# Designing a minibinder, mutant by mutant

The target is a thioredoxin-like fold domain-containing protein from Burkholderiales.

Target sequence: MAPATPTALPTPASLRGAAQAAAALGEPLVVMTTLAGCPYCDLVRNHHLLPMRRAGQVQAVQIDTRDRASNLQGFHGETTTPAEQAGVWKARFTPTVLFLGPQGQELAERLVGVAVADFYGEYLDTRLQEARKRLR

Starting binder sequence: QTEFERRFMEKLEHYMAMVSDREKRMLRRIAREFLRTLDIERLRRMLEEADPDDREIIQLLLNIAEDLKSDEELWREAR

Predicted structure:
């Protein structure tokens, strides 16, 4: 039986590490905040971020806004949790998609929620182009 | 109830599980006034003047409003 298609983006052990790895490729780190039972999260993940990640077109990860148990290294080497980090970003509304540079700086305007669903891919592409430009 | 109002409230309800009871009351109060006036610029001014603790809530309403306004037919019918 073929392996099941993943339904989640990876959760990084280190935001700094993931963002530096992405920047080395000329890419932002794309972080999606998520919760279980969030239909808009499922839409963005399954329709956009997972397919793009499989195609090598985006460096995308997720964090669960209610995960207070997992250790997460922040951008300055500190130990935090996904929930605490989402609080720092004021990104509790899921999905929120952030476009981050290697120091944690936002390289493009974040996407909060799902605006017009038919145009979400276009919003993503515009933000990615903007972020890539700033990394050059 | 216009289709704009219906869709606005539908999108807003998605986020109600993510906010406190105080914030739910604030969201409902501001949403009701917005839907009565359809004054997006007032939402923008509220955002600029908001206490930091309320900025996320007002930004949320503004995002929903601007999203639905981009559908010109929907917006025209609501006005």
């Amino acid at each position: 039986m073929a392996p099941a298609t993943p339904t989640a983006l990876p959760t990084p052990a280190s935001l700094r590490g993931a963002a530096q790895a992405a920047a080395a490729l000329g890419e932002p780190l794309v972080v999606m905040t998520t919760l279980a039972g969030c239909p808009y999260c499922d839409l963005v993940r399954n329709h956009h971020l997972l397919p793009m990640r499989r195609a090598g077109q985006v460096q995308a990860v997720q964090i669960d806004t209610r995960d207070r148990a997992s250790n997460l290294q922040g951008f300055h080497g500190e130990t935090t949790t996904p929930a605490e980090q989402a609080g720092v970003w004021k990104a509790r509304f899921t999905p929120t998609v952030l476009f981050l540079g290697p120091q944690g700086q936002e390289l493009a305007e974040r996407l909060v929620g799902v605006a017009v669903a038919d145009f979400y891919g276009e919003y993503l592409d515009t933000r990615l182009q903007e972020a890539r430009k700033r990394l050059r | 109830q216009t289709e704009f109002e219906r869709r606005f409230m539908e999108k807003l309800e998605h986020y109600m599980a993510m906010v406190s009871d105080r914030e739910k009351r604030m969201l409902r109060r501001i949403a009701r006034e917005f839907l009565r006036t359809l004054d997006i610029e007032r939402l923008r001014r509220m955002l600029e003047e908001a206490d930091p603790d309320d900025r996320e809530i007002i930004q949320l309403l503004l995002n929903i409003a601007e999203d639905l306004k981009s559908d010109e037919e929907l917006w025209r019918e609501a006005r």

Every structure and every effect on binding described here comes from computational prediction, and none has been measured.

## 1. Glu23→Arg

The starting binder is our first template, the design that a mutant is made from and compared with. Does Glu23→Arg, in its second helix, improve, impair or maintain binding?

Result: It is predicted to impair binding severely. Glu23 forms a salt bridge with the target's Arg92, whereas the mutant cannot be placed on the target with confidence. The likely reason is that reversing the charge turns attraction into repulsion.

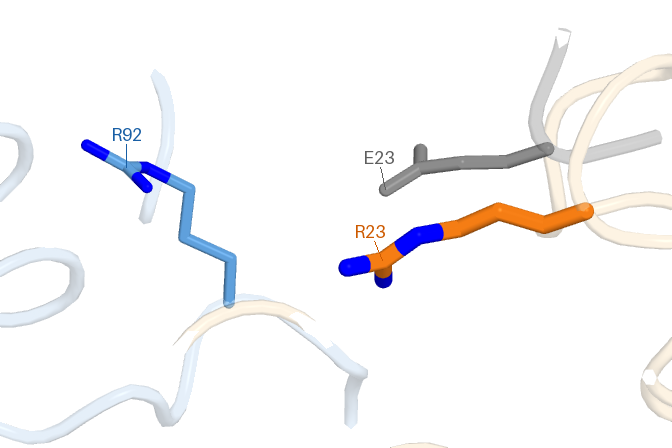
Glu23→Arg and the target's Arg92, with the old side chain in gray, the new one in orange and the target in blue. In every panel, a dashed line is a polar contact in that particular model; the discussion ignores those that don't recur across predictions.

## 2. Met18→Phe

Would Met18→Phe, in the binder's first helix, tend to improve or spoil binding?

Result: It tends to spoil predicted binding. Met18 rests against the target's Phe93, and the new ring keeps that contact while also reaching the target's Leu35. Nearby, the binder's Tyr15 gains contacts with target residues Tyr40, Gly113 and Val114, but its Lys11 and His14 lose hydrogen bonds to the target backbone at Val114 and Thr94. Flexible methionine may fit here better than a rigid ring.

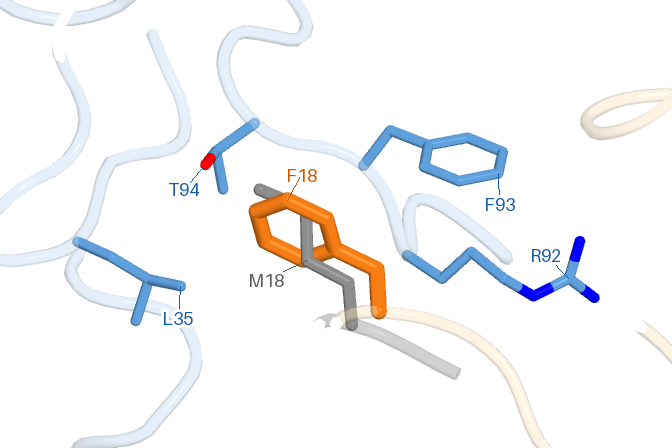
Met18→Phe among the target's Leu35, Arg92, Phe93 and Thr94.

## 3. Leu60→Lys

Imagine a binder that differs from the template only by Leu60→Lys, in the fourth helix. How would its affinity compare?

Result: Its predicted affinity is much lower. Leu60 lies against the target's Phe93, and with lysine no reliable bound arrangement emerges. Burying a charge is costly, so this spot probably calls for a nonpolar side chain.

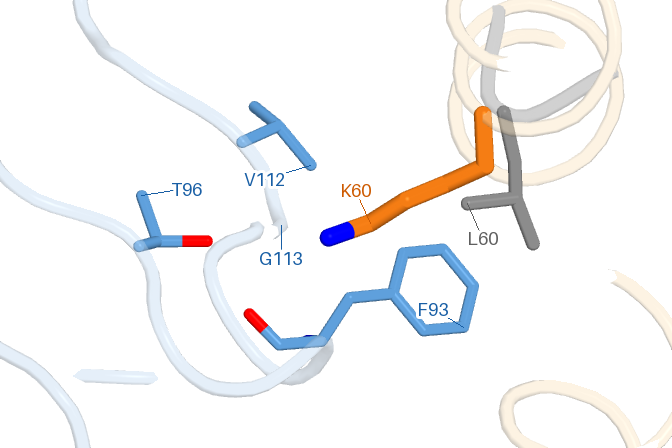
Leu60→Lys laid onto the template's pose, with the target's Phe93, Thr96, Val112 and Gly113.

## 4. Tyr15→Trp

Rank Tyr15→Trp, in the first helix, against the template: which binds more strongly?

Result: The template is predicted to be far stronger. Its Tyr15 meets the target's Phe93, but the mutant's position on the target is uncertain. Tryptophan is still aromatic, so the site may depend on tyrosine's particular size or its hydroxyl group.

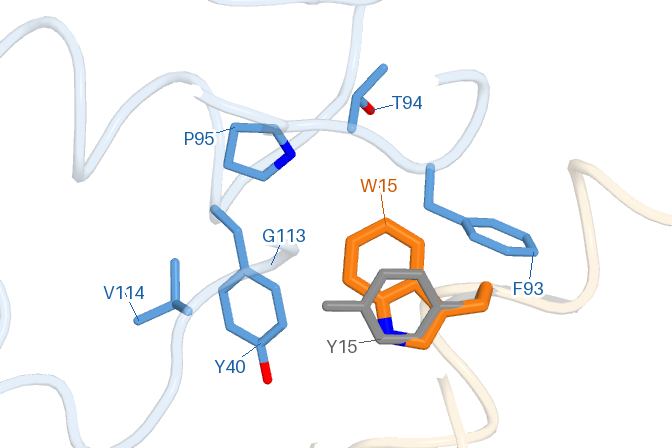
Tyr15→Trp overlaid on the template's pose, near the target's Tyr40, Phe93, Gly113 and Val114.

## 5. Ala17→Asp

What is your estimate for Ala17→Asp, in the first helix: is binding improved, impaired or maintained?

Result: Predicted binding improves, and this mutant becomes the template. Both residues hydrogen-bond through their backbone to the target's Arg66. The binder's Tyr15 now also touches the target's Tyr40 and Gly113 and hydrogen-bonds to its Val114 backbone, while the binder's Lys11 and His14 give up their bonds to the target's Val114 and Thr94.

The same shifts accompany the unfavorable Met18→Phe, so they cannot explain the gain by themselves. A longer-range attraction between aspartate and the target's Arg66 is possible, though no salt bridge appears.

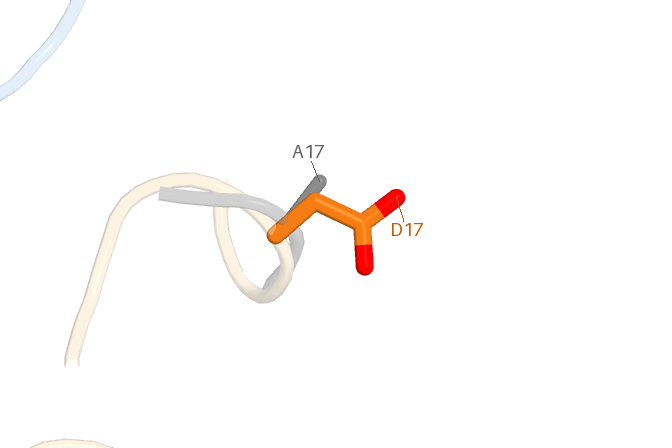
Ala17→Asp, with no target residue close enough to be drawn.

## 6. Tyr15→Leu and Met18→Gln

Do Tyr15→Leu and Met18→Gln, a turn apart on the first helix, together tend to improve or spoil binding?

Result: They spoil it badly in the prediction. Leu15 still touches the target's Phe93 but lacks tyrosine's contacts with the target's Tyr40, Gly113 and Val114. Gln18 also stays against Phe93, and it hydrogen-bonds to the target's Thr94, which methionine simply leans on.

Elsewhere, the binder's Asp53 loses its salt bridge to the target's Lys90, and the binder's Asp67 comes near the like-charged Asp118 of the target. The losses seem to outweigh the new hydrogen bonds, though neither change can be singled out.

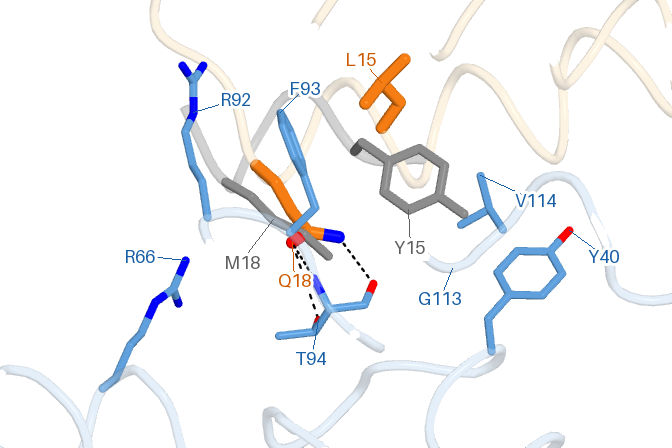
Tyr15→Leu and Met18→Gln with the target's Tyr40, Phe93, Thr94, Gly113 and Val114.

## 7. Glu56→Asp

Suppose the only difference from the template is Glu56→Asp, in the fourth helix. What happens to affinity?

Result: The computed affinity is lower. Glu56 nestles among the target's Ala91, Arg92, Phe93 and Val112, hydrogen-bonds to the backbone of Arg92 and Phe93, and forms a salt bridge with Arg92. Aspartate keeps only the salt bridge and the packing against Phe93. Being one carbon shorter, it appears to miss the target backbone in this template.

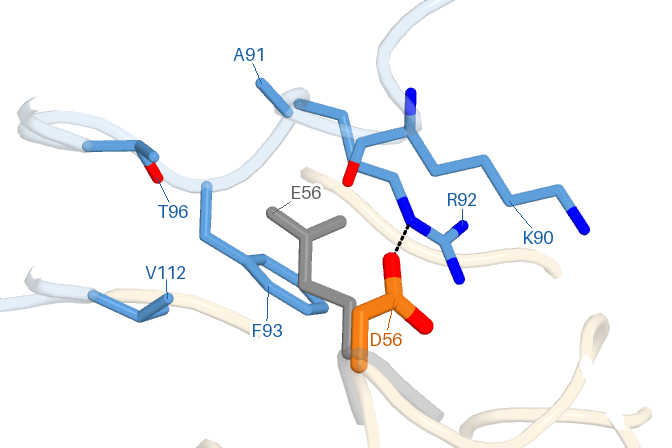
Glu56→Asp beside the target's Ala91, Arg92, Phe93 and Val112.

## 8. Met18→Ile and Glu56→Ile

Which binds more strongly, the template or a mutant with Met18→Ile in the first helix and Glu56→Ile in the fourth?

Result: The template, by a wide predicted margin. The mutant yields no trustworthy complex. Ile56 cannot supply glutamate's salt bridge to the target's Arg92, and branched Ile18 may fit the target's Phe93 and Thr94 less well than methionine. Either change, or both, could be responsible.

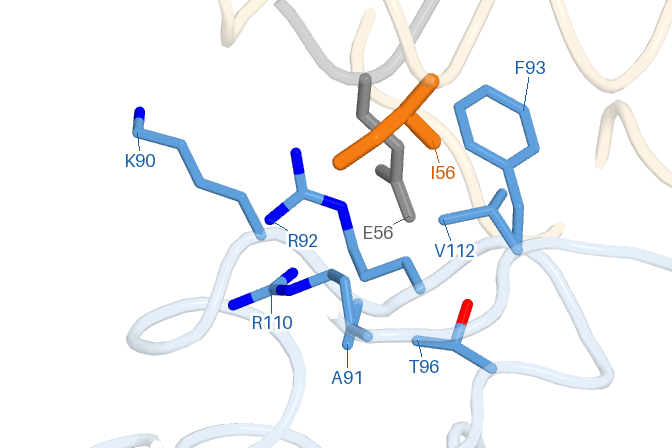
Glu56→Ile with the target's Ala91, Arg92, Phe93 and Val112.

## 9. Glu23→Asp and Glu56→Asp

Do Glu23→Asp in the second helix and Glu56→Asp in the fourth, made together, improve, impair or maintain binding?

Result: They are predicted to improve it, and both join Asp17 in the template. Asp23 no longer packs against the target's Arg92 but keeps the salt bridge. Asp56 bridges to the same arginine, hydrogen-bonds to its backbone, and touches both it and the target's Phe93. The binder's Asp67 also gains a hydrogen bond to the target's Tyr123.

Glu56→Asp alone is unfavorable, so Glu23→Asp makes the difference in that background, although its effect by itself is unknown. Shortening both acids may let the binder settle around the arginine in a way that shortening one does not.

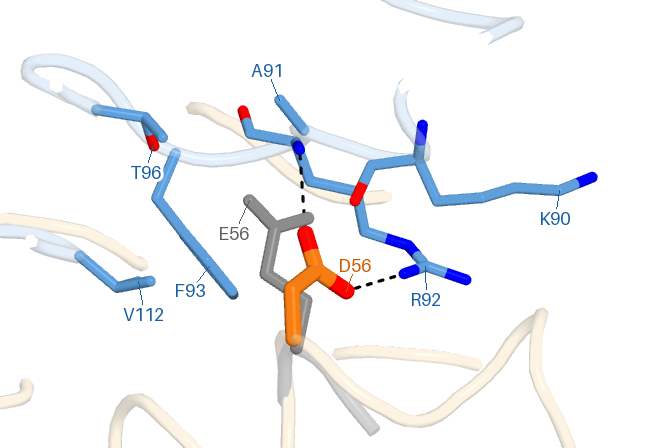
Glu56→Asp near the target's Lys90, Arg92, Phe93 and Val112.

## 10. Val19→Phe

Can you tell whether Val19→Phe, in the loop after the first helix, tends to improve or spoil binding?

Result: It is expected to spoil binding severely. Val19 tucks against the target's Arg92 and Phe93, and with phenylalanine the binder finds no convincing placement. There is probably too little room for the ring.

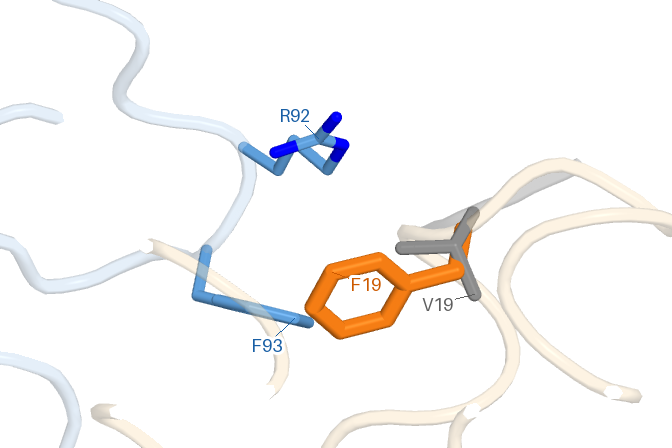
Val19→Phe superimposed on the template's pose, with the target's Arg92 and Phe93.

## 11. Tyr15→Arg and Met18→Glu

Picture the template with Tyr15→Arg and Met18→Glu in its first helix. How would affinity compare?

Result: The modelled affinity is far lower. Tyr15 and Met18 both cover the target's Phe93, while the mutant's contacts cannot be assigned reliably. Charged groups are plausibly poor partners for that nonpolar ring, but each change's share is unknown.

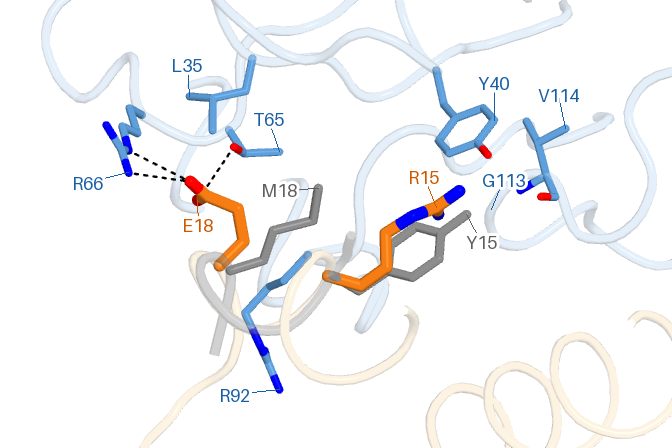
Tyr15→Arg and Met18→Glu with the target's Leu35, Tyr40, Arg66, Arg92 and Val114.

## 12. Tyr15→Ser and Val19→Gln

Set the template against a mutant with Tyr15→Ser in the first helix and Val19→Gln in the following loop. Which is stronger?

Result: The template is computed to bind much more strongly. No dependable binding mode is found for the mutant. Serine is presumably too short to span the target's Tyr40, Phe93 and Gly113 as tyrosine does, and glutamine brings a polar group to where valine meets the target's Arg92 and Phe93. The two effects cannot be separated here.

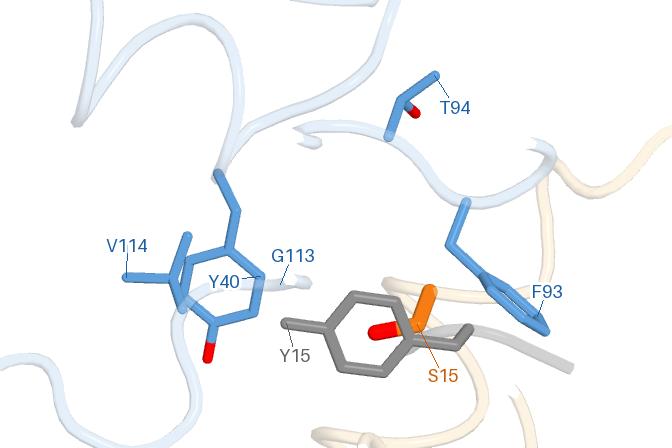
Tyr15→Ser with the target's Tyr40, Phe93, Thr94, Gly113 and Val114.

## 13. His14→Leu and Tyr15→Ser

Would you expect His14→Leu and Tyr15→Ser, neighbors in the first helix, to improve, impair or maintain binding?

Result: They greatly impair predicted binding. Both original rings touch the target's Tyr40, and without them the complex is poorly defined. Tyr15→Ser is shared with the previous mutant, which makes it a suspect, but neither mutant isolates it.

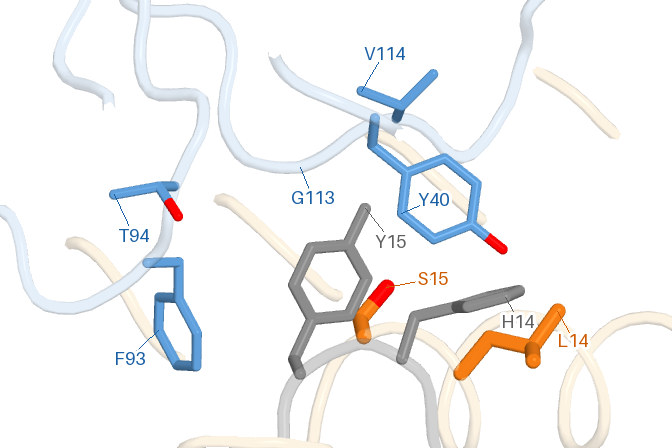
His14→Leu and Tyr15→Ser near the target's Tyr40, Phe93, Thr94 and Val114.

## 14. His14→Asp

Does His14→Asp, in the first helix, tend to help or hurt binding?

Result: It seems to do neither in the prediction, and the template keeps His14. Histidine sits against the target's Tyr40. Aspartate preserves that contact, adds a hydrogen bond to it and touches the target's Pro39. A ring is apparently unnecessary here, and added contacts need not mean a better design.

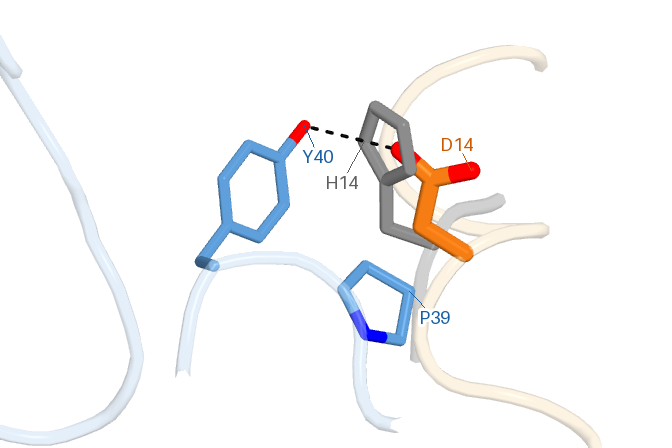
His14→Asp beside the target's Pro39 and Tyr40.

## 15. Tyr15→His

If the binder differed from the template only by Tyr15→His, in the first helix, where would its affinity stand?

Result: Far below the template's, according to the prediction. Tyr15 fits against the target's Tyr40, Phe93 and Gly113 and hydrogen-bonds to its Val114 backbone, whereas the mutant has no clear docking position. Histidine may be too short and polar to do the same job. With tryptophan also disfavored, an aromatic ring alone seems insufficient.

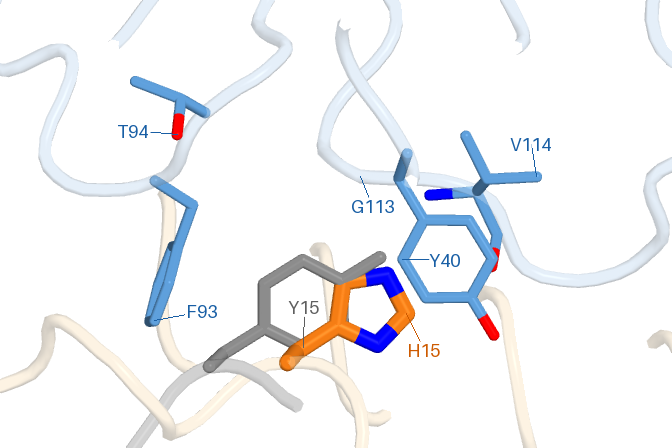
Tyr15→His among the target's Tyr40, Phe93, Gly113 and Val114.

## 16. Lys24→Arg

How does Lys24→Arg, in the second helix, rank against the template?

Result: They look equivalent in predicted binding, so Lys24 stays. Neither side chain makes a lasting contact with the target, and the charge is conserved, which probably explains the lack of effect.

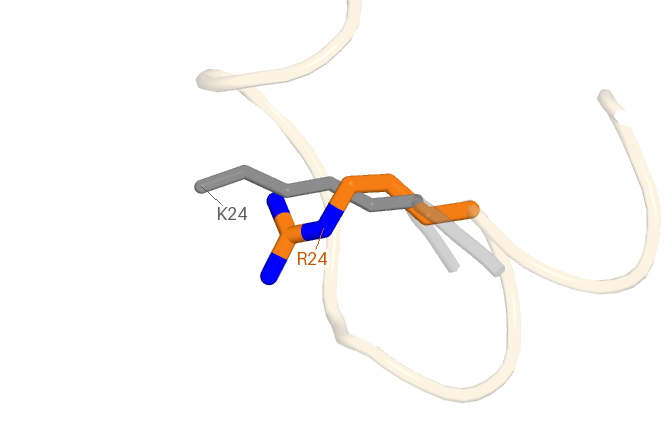
Lys24→Arg, with no target residue near enough to show.

## 17. Ala31→Gln

Is Ala31→Gln, also in the second helix, likely to improve, impair or maintain binding?

Result: It improves computed binding and is carried into the template. Neither alanine nor glutamine consistently touches the target. Elsewhere, the binder's Pro52 gains a contact with the target's Lys90, and the binder's Val19 loses one with the target's Arg92. These contacts do not explain the gain.

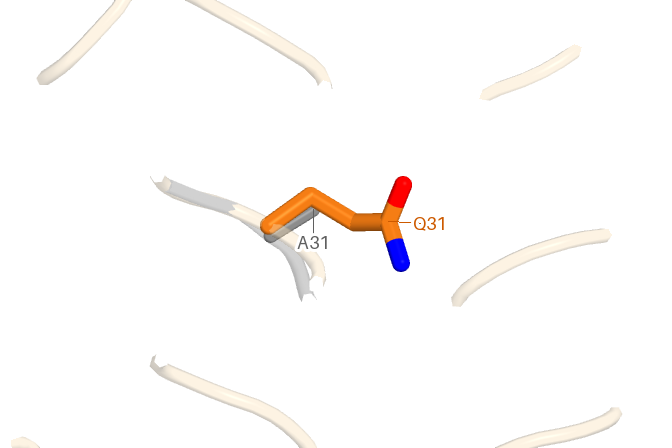
Ala31→Gln, with no target residue within drawing range.

## 18. Ile64→Val

Would you say that Ile64→Val, in the fourth helix, tends to improve or spoil binding?

Result: It is predicted to spoil it. Ile64 only grazes the target's Ala115, and the smaller valine has no persistent contact. That is little to account for the decline, so packing within the binder may also matter.

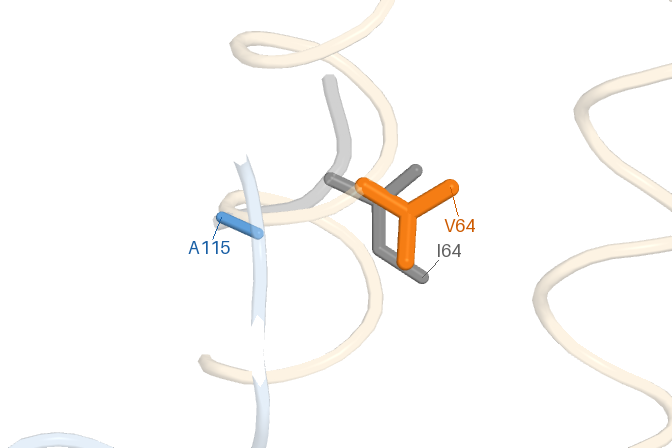
Ile64→Val and the target's Ala115.

## 19. Met18→Tyr and Leu60→Ile

Imagine the template with Met18→Tyr in the first helix and Leu60→Ile in the fourth. How would its affinity compare?

Result: Its expected affinity is much lower. Tyr18 touches the target's Leu35 and Arg66, leaving methionine's partners on the target, Phe93 and Thr94. Ile60, like leucine, meets the target's Phe93 and Val112. Other contacts shift too, with the binder's Leu27 now reaching Phe93.

The ring at position 18 is a plausible cause, given the result for Met18→Phe, but isoleucine's different branching could also contribute.

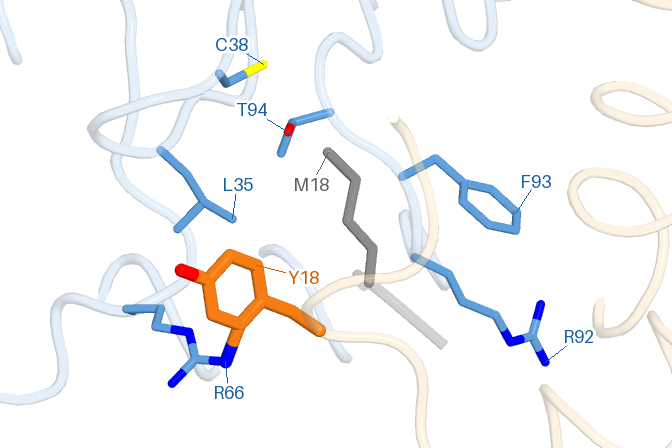
Met18→Tyr with the target's Leu35, Arg66, Phe93 and Thr94.

## The best design and what the target wants

The best design is mutant 17, which carries Ala17→Asp, Glu23→Asp, Ala31→Gln and Glu56→Asp. It is predicted to bind far better than the starting binder, and its interface is modelled with confidence.

Final sequence: QTEFERRFMEKLEHYMDMVSDRDKRMLRRIQREFLRTLDIERLRRMLEEADPDDRDIIQLLLNIAEDLKSDEELWREAR

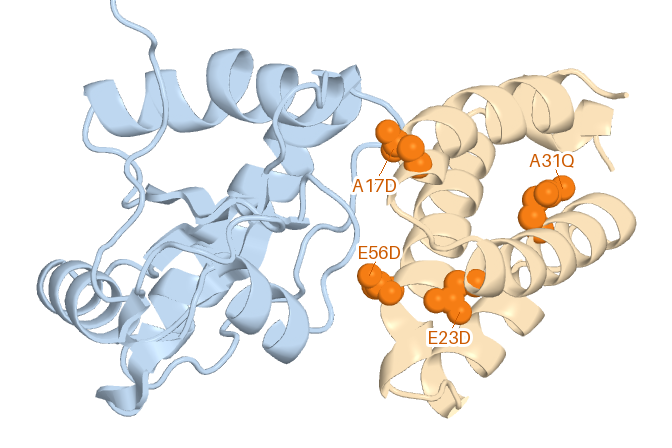
The whole final complex, with the target in pale blue, the binder in pale orange and the side chains that differ from the start as orange spheres.

The predictions favor a close, largely nonpolar fit around the target's Phe93, supplied by the binder's Tyr15, Met18, Val19, Ile57 and Leu60. Tyrosine at 15 also reaches the target's Tyr40, Gly113 and Val114 backbone, and every mutant lacking it fares far worse. Flexible methionine is preferred at 18, compact valine at 19 and leucine at 60.

They also favor acids at binder positions 23 and 56, facing the target's Arg92, with paired aspartates the best combination tried. Around this core, the binder's Asp53 pairs with the target's Lys90, and the binder's Lys11, Asn63 and Asp67 hydrogen-bond to the target backbone, though none of these is tested by a change. The binder's Asp17, Gln31 and Ile64 are favored for less clear reasons, while position 14 accepts aspartate and position 24 arginine.

The predictions argue against a positive charge at binder position 23 or 60, bulky rings at 18 or 19, replacing Tyr15, trimming Ile64, and shortening the acid at 56 while 23 remains glutamate.